The binder covers a helical face of an ATP-binding cassette domain-containing protein from Enterobacterales, together with an adjoining loop. This surface mixes small alanines and other nonpolar residues with polar and charged side chains. The binder is a 116-residue nanobody.

Target sequence: LGMVFQNFNLFPHMTVLANCTFALKLALRMAGAQAEAVARDYLQKVNVLDQAEKYPGELSGGQQQRVAIARALCLQ

Starting nanobody: QVQLVESGGGLVQPRGSLRLSCAASGFTLGNYAMSWYRQAPGKEREMVSTIDSSGGYTNYSDSVKGRFTISRDNAKNTVYLHMNSLKPEDTAVYYCNAVIGRNGPWGQGTQVTVSS

In silico complex, binder last:
């Protein structure tokens, strides 16, 4: 499951935050509020938490890459 | 060895208050999001509250919102659940949980009983 999320681009129809929380809920069966807290911590670590409510299309390529990294780190 | 130990449970009257503590050892609690769960007899375990690593984000289940407050003291490596206006339906074993990688540790639980 972790490998699946590592190899795909962000879901364009989900916000930055939702991209991370969806992965946590699906792969780890995490409760939604817990997934949000974890996702916010990793998004902060890669300096894109302020973009949490935006969609991938609103981000620079570098920002999109940071979000993908945060999603992968969530699943470690 | 990574360990979480819950304490502070007990028997309390309705509308009473309790403070639960969750002490971490073997890891730095301040690096992780922490959650409280509870499980009543014959029911599934349910999330009660969660707090991010800094304490800047908290969330509560609808059943406890406005009555319970999660907090953390990272210097003491401890997370708290302040429970006010307790009701008989809050009776459960309360567990804390840290998300460290895929398999965060769980504590042994502490019993909270609210009698009429």

All structures and binding outcomes here come from computation rather than measurement. Residues are numbered sequentially along each chain, not by an antibody scheme. Every change is made in the binder, and each variant is compared with the parent, the best design so far.

## Variant 1

What happens with S53R in CDR2 and N97Q in CDR3?

Result: Predicted affinity decreases. In the parent, S53 hydrogen-bonds to target D41 through both backbone and side chain, while N97 bonds to target Q34. Longer side chains may overshoot these partners, but the variant has no reliable pose in which to check. The starting design stays the parent.

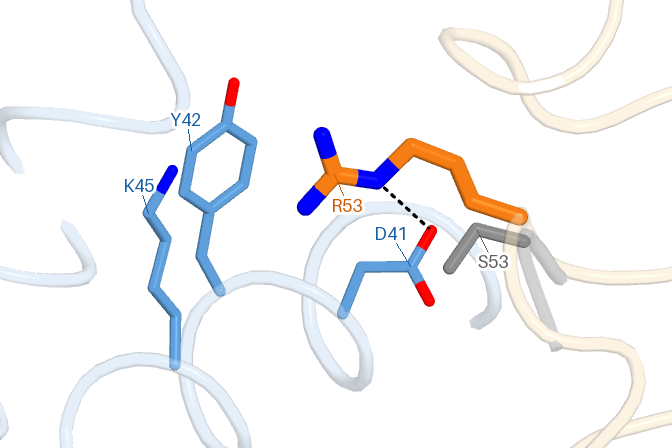
S53R near target D41, Y42 and K45, with the old side chain gray, the new one orange and target residues blue. These views use one predicted model apiece and draw its polar contacts as dashes; the description keeps to bonds found in a majority of the models.

## Variant 2

How does the binder respond to D52G in CDR2 and R102P in CDR3?

Result: The modelled interaction gets weaker. D52 rests on target A37, close to the like charge of target D41. R102 touches target L28 and hydrogen-bonds to the backbone of target L75. Glycine removes the charge clash but also the packing side chain, and proline cannot donate a hydrogen bond. With the pose uncertain, either could be responsible.

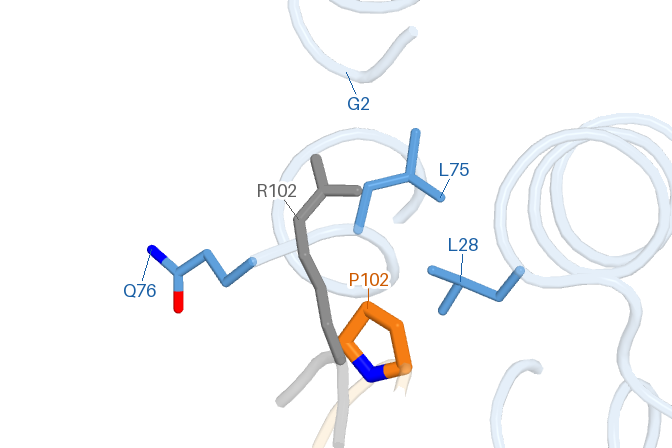
R102P laid onto the parent's pose, near target L28, L75 and Q76.

## Variant 3

What does S35G do in CDR1?

Result: The variant is predicted to bind more weakly. S35 hydrogen-bonds to target Q34, as do binder Y37 and N97. No dependable pose emerges, but this single change suggests that the serine hydroxyl helps hold that glutamine.

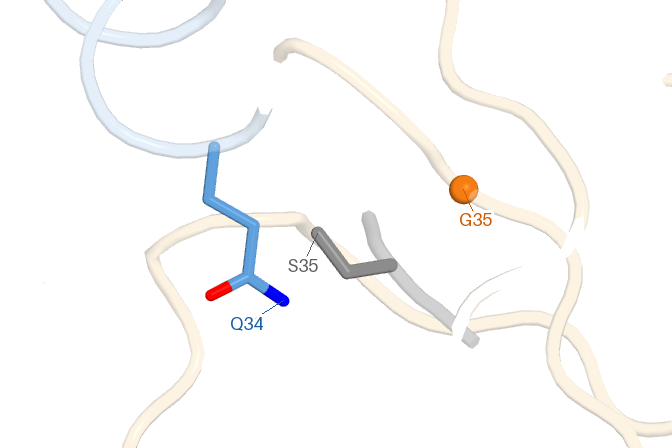
S35G beside target Q34.

## Variant 4

What follows from D52A and Y57W, both in CDR2?

Result: Predicted affinity increases, and this variant becomes the parent. A52 still packs against target A37, without placing a negative charge beside target D41. W57 retains tyrosine's contacts with target E36, A37 and R40, including a hydrogen bond to E36, and also reaches target A33. Charge relief and a broader ring could both help, despite binder A33 losing its packing on target A37 and binder R102 its packing on target L28.

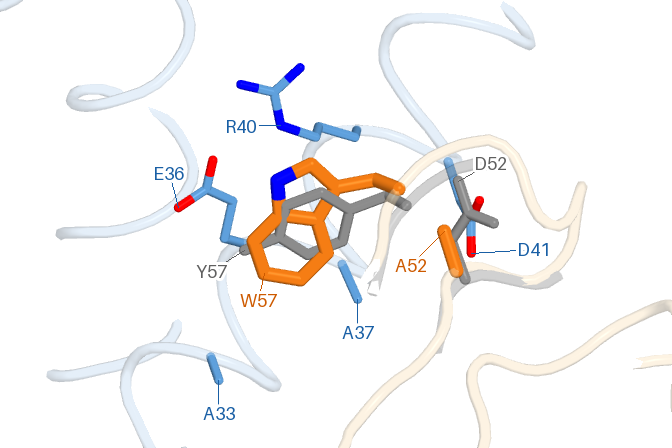
Y57W and D52A with target A33, E36, A37, R40 and D41.

## Variant 5

How does V99H in CDR3 fare?

Result: The modelled interaction gets much weaker, so the parent stands. V99 nestles among target M30, Q34 and V38. Histidine is larger and more polar, and probably fits this largely nonpolar spot poorly, though its placement is uncertain.

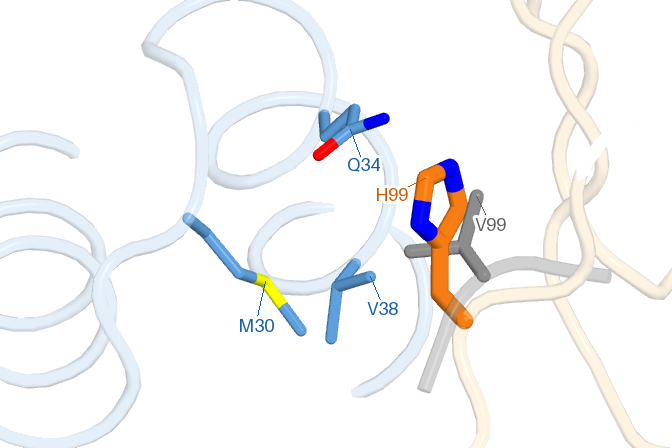
V99H among target M30, Q34 and V38.

## Variant 6

What about A33N in CDR1 together with W57I?

Result: Predicted affinity decreases sharply. Binder A33 only grazes target A37, V38 and D41, whereas W57 lies across the helix. Asparagine may crowd the interface, and isoleucine lacks the ring's broad face. No trustworthy pose is available to separate these possibilities.

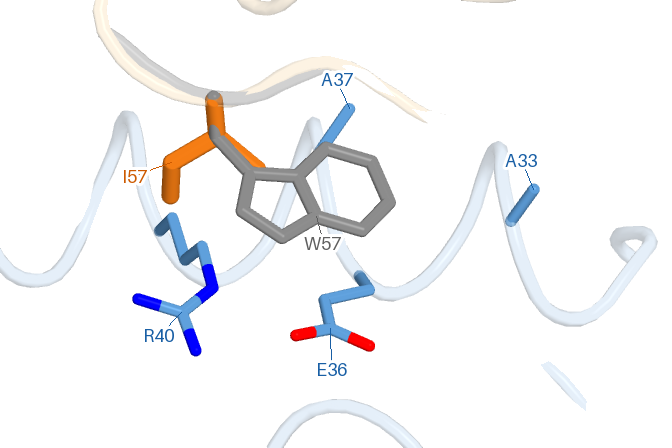
W57I laid onto the parent's pose, with target A33, E36, A37 and R40.

## Variant 7

What is the effect of T50R in CDR2 and V99A?

Result: This pair is predicted to bind far more weakly and cannot be placed with confidence. T50 sits against target A33 and Q34, where a long, charged arginine may not fit. Alanine at 99 would fill less of the space between target M30 and V38.

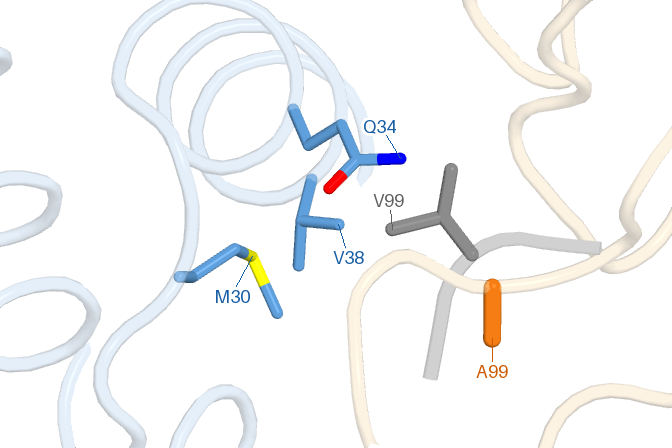
V99A laid onto the parent's pose, with target M30, Q34 and V38.

## Variant 8

How do A52T and the CDR3 change I100E affect the complex?

Result: The modelled interaction gets stronger, and both changes pass into the new parent. T52 keeps the contact with target A37 and remains uncharged. I100 has no consistent target contact, but E100 packs against target V38, presumably through its methylene groups. That added contact may help, although neither change is tested alone.

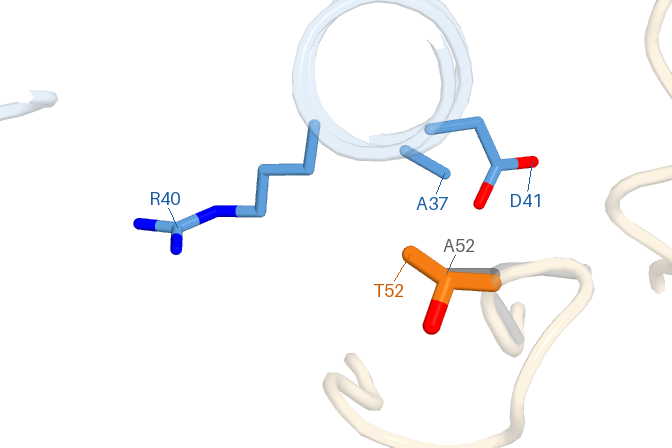
A52T near target A37, R40 and D41.

## Variant 9

What happens when W57Q is made alone?

Result: There is a large decrease in predicted affinity, and no convincing pose. In the parent, W57 covers target A33, E36, A37 and R40. Glutamine can form hydrogen bonds but has no flat aromatic face, suggesting that broad packing is what this position supplies.

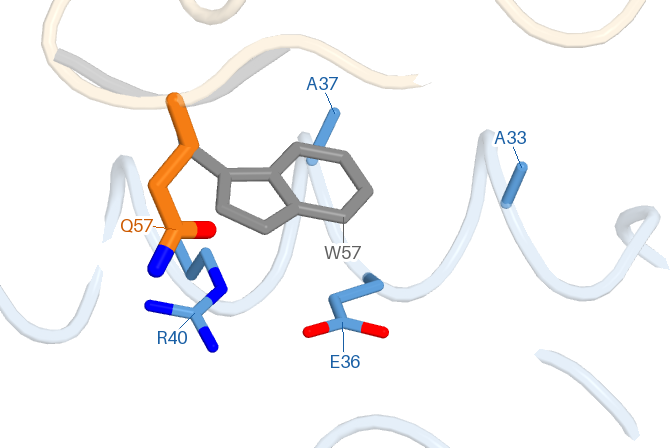
W57Q laid onto the parent's pose, with target A33, E36, A37 and R40.

## Variant 10

Where do A33R and V99M lead?

Result: The variant is predicted to bind much more weakly. Binder A33 lies at the edge of contact with target A37 and D41. Arginine could in principle pair with the aspartate, but needs room. Methionine keeps position 99 nonpolar while trading valine's compact shape for a flexible chain. Either may fit badly, and the pose is unresolved.

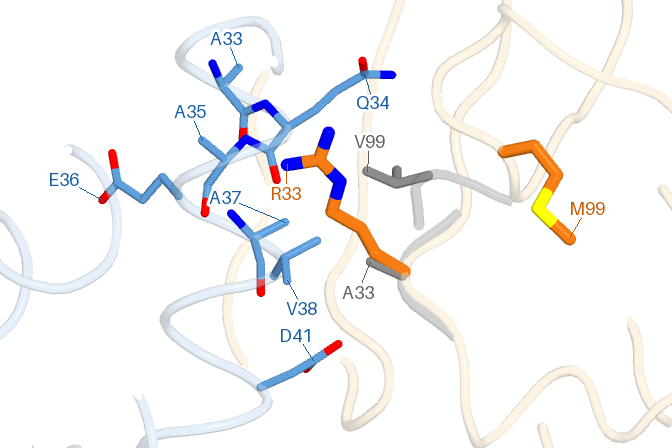
V99M and A33R laid onto the parent's pose, near target Q34, A37, V38 and D41.

## Variant 11

What do S35A and E100L do together?

Result: Predicted affinity decreases greatly. L100 touches target M30 as well as V38, but A35 cannot hydrogen-bond to target Q34. The binder shifts, gaining contacts with target A37, D41 and K45 through binder T50, A33 and N31, respectively. Meanwhile, binder Y37 loses its bond to target Q34, T52 leaves target A37 and W57 leaves target A33. As with S35G, losing the hydroxyl may unsettle the hold on Q34, though leucine could contribute.

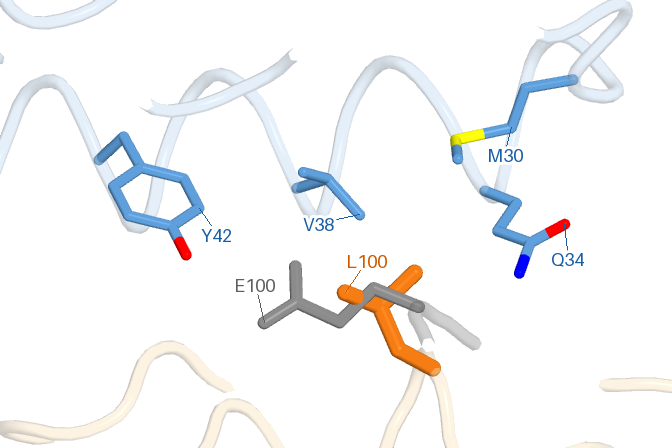
E100L with target M30, Q34, V38 and Y42.

## Variant 12

How does S54V in CDR2 play out?

Result: The modelled interaction gets weaker, and the parent is kept. S54 hydrogen-bonds to target Q44, while valine merely brushes target D41 and Q44. Binder T52 gains contact with target D41, but S35 loses its bond to target Q34, and both W57 and N59 lose target A33. A small polar residue seems to seat this loop better.

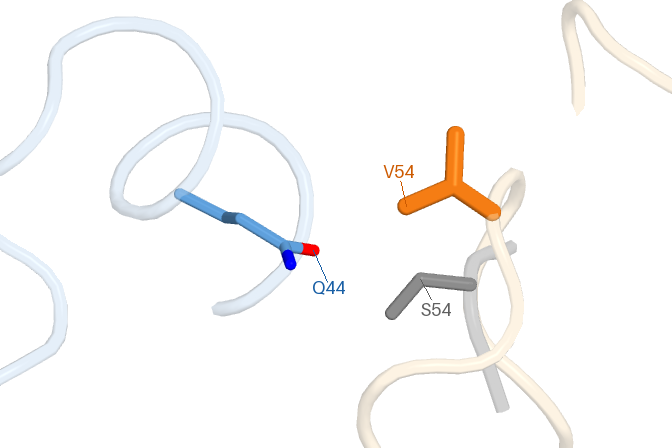
S54V beside target Q44.

## Variant 13

What comes of T52I and N59L, both in CDR2?

Result: Predicted affinity decreases steeply. In the parent, T52 rests on target A37 and N59 on target A33. Making both more hydrophobic might seem to suit alanines, but such short target side chains may leave little clearance for added bulk. The pose is too uncertain to tell.

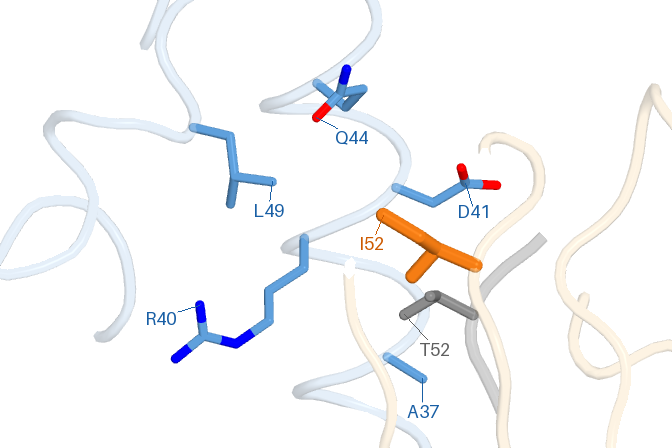
T52I near target A37, R40, D41 and Q44.

## Variant 14

What if S53R is combined with W57Y?

Result: The binder is predicted to bind far more weakly, with no settled pose. Arginine replaces the serine that bonds to target D41, and tyrosine offers the helix a smaller ring. Both variants containing S53R lose ground, hinting that an opposite charge cannot stand in for serine's fit, though neither isolates it.

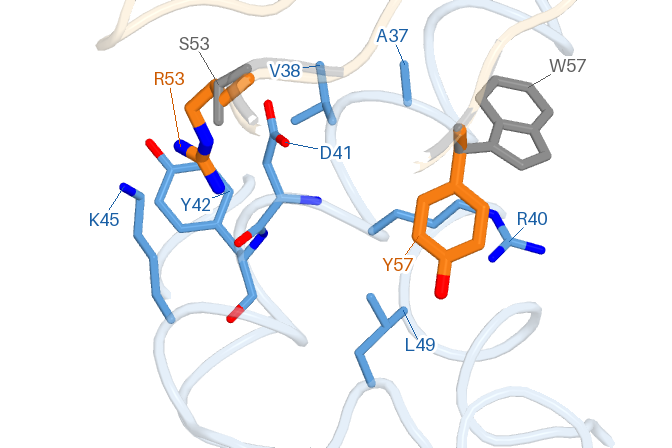
W57Y and S53R laid onto the parent's pose, near target A37, R40, D41 and K45.

## Variant 15

What does L29F do in CDR1?

Result: This variant is predicted to bind more tightly and takes over as the parent. Neither leucine nor phenylalanine makes steady contact with the target. Elsewhere, binder R102 gains a hydrogen bond to the backbone of target L28 and packs against target M30. The effect is presumably indirect, perhaps through loop packing within the nanobody, but the contacts do not show how.

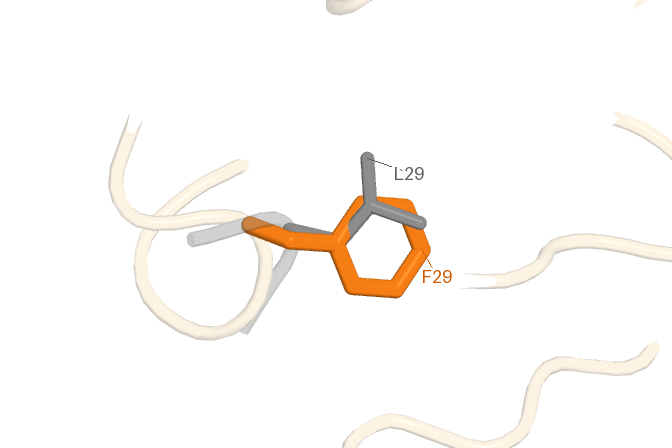
Close-up of L29F, with no target residue near enough to be drawn.

## Variant 16

How do W57Y and E100I fare together?

Result: Restoring these two starting residues makes the modelled interaction much weaker. Y57 hydrogen-bonds to target R40 and packs on R40 and L49, giving up tryptophan's coverage of target A33, E36 and A37. I100 loses the contact with target V38. Binder R102 also leaves target M30, while T52 gains target D41. The lost packing probably outweighs the gains.

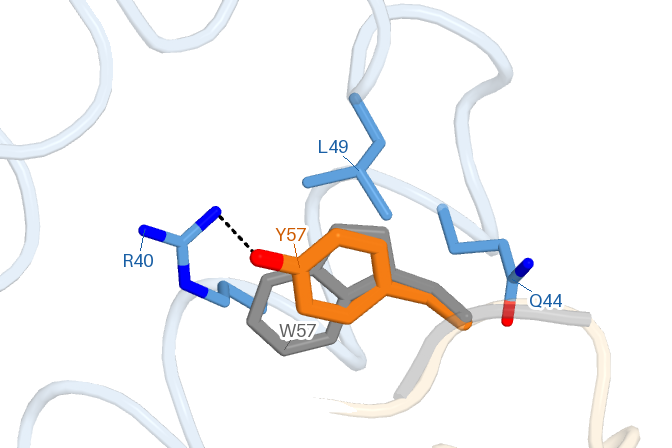
W57Y with the parent laid onto the new pose, near target R40, Q44 and L49.

## Variant 17

What is the outcome of S54D with V99H?

Result: Predicted affinity decreases by a wide margin, and no clear pose remains. In this parent, S54 only skims target D41 and Q44, and aspartate there could be repelled by D41. V99H already causes a large predicted loss alone, so the part played by S54D is unknown.

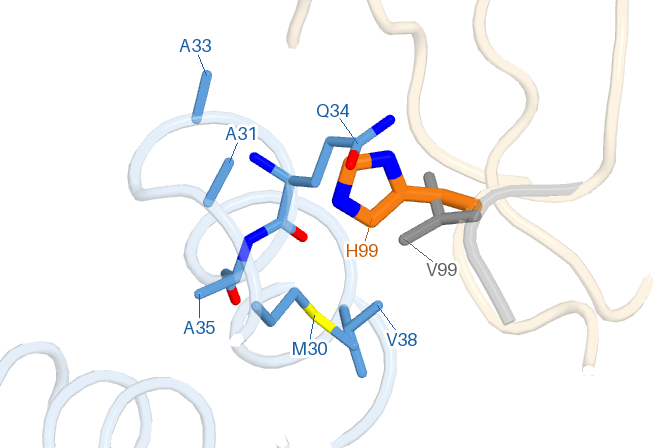
V99H laid onto the parent's pose, with target M30, Q34 and V38.

## What the predictions favor

The best design is variant 15, carrying L29F, D52T, Y57W and I100E. It is predicted to bind far more tightly than the starting nanobody, with moderate confidence in the modelled interface.

Final sequence: QVQLVESGGGLVQPRGSLRLSCAASGFTFGNYAMSWYRQAPGKEREMVSTITSSGGWTNYSDSVKGRFTISRDNAKNTVYLHMNSLKPEDTAVYYCNAVEGRNGPWGQGTQVTVSS

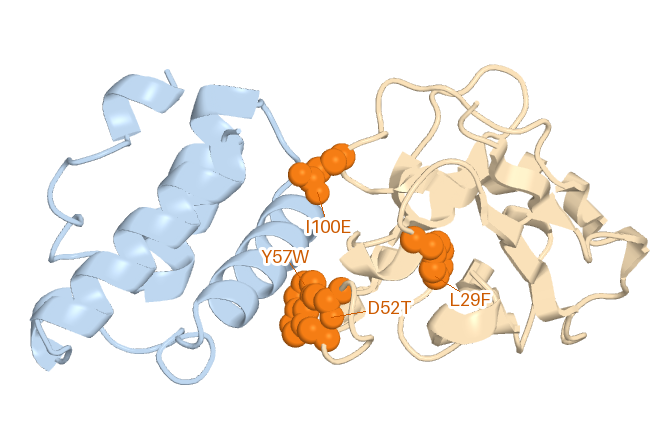
The final complex, with the target pale blue, the binder pale orange and side chains that differ from the start as orange spheres.

The predictions favor a close fit along the target helix. At binder position 57, tryptophan spreads over target A33, E36, A37 and R40, with binder N59 also on target A33. Compact, nonpolar V99 fits among target M30, Q34 and V38, and E100 adds contact with V38.

Hydroxyl groups supply key polar contacts: binder S35 and Y37 for target Q34, and binder S53 for target D41. Position 52 appears to suit a small, uncharged residue against target A37, and position 54 does better with serine than valine. Binder F29 helps without touching the target, while R102 holds the target at L28 and M30.

The predictions disfavor removing the hydroxyl at binder position 35, replacing W57 with a smaller side chain, or putting histidine at 99. Evidence from paired changes also cautions against extra bulk at binder positions 33, 50, 52 and 53, and against negative charge beside target D41.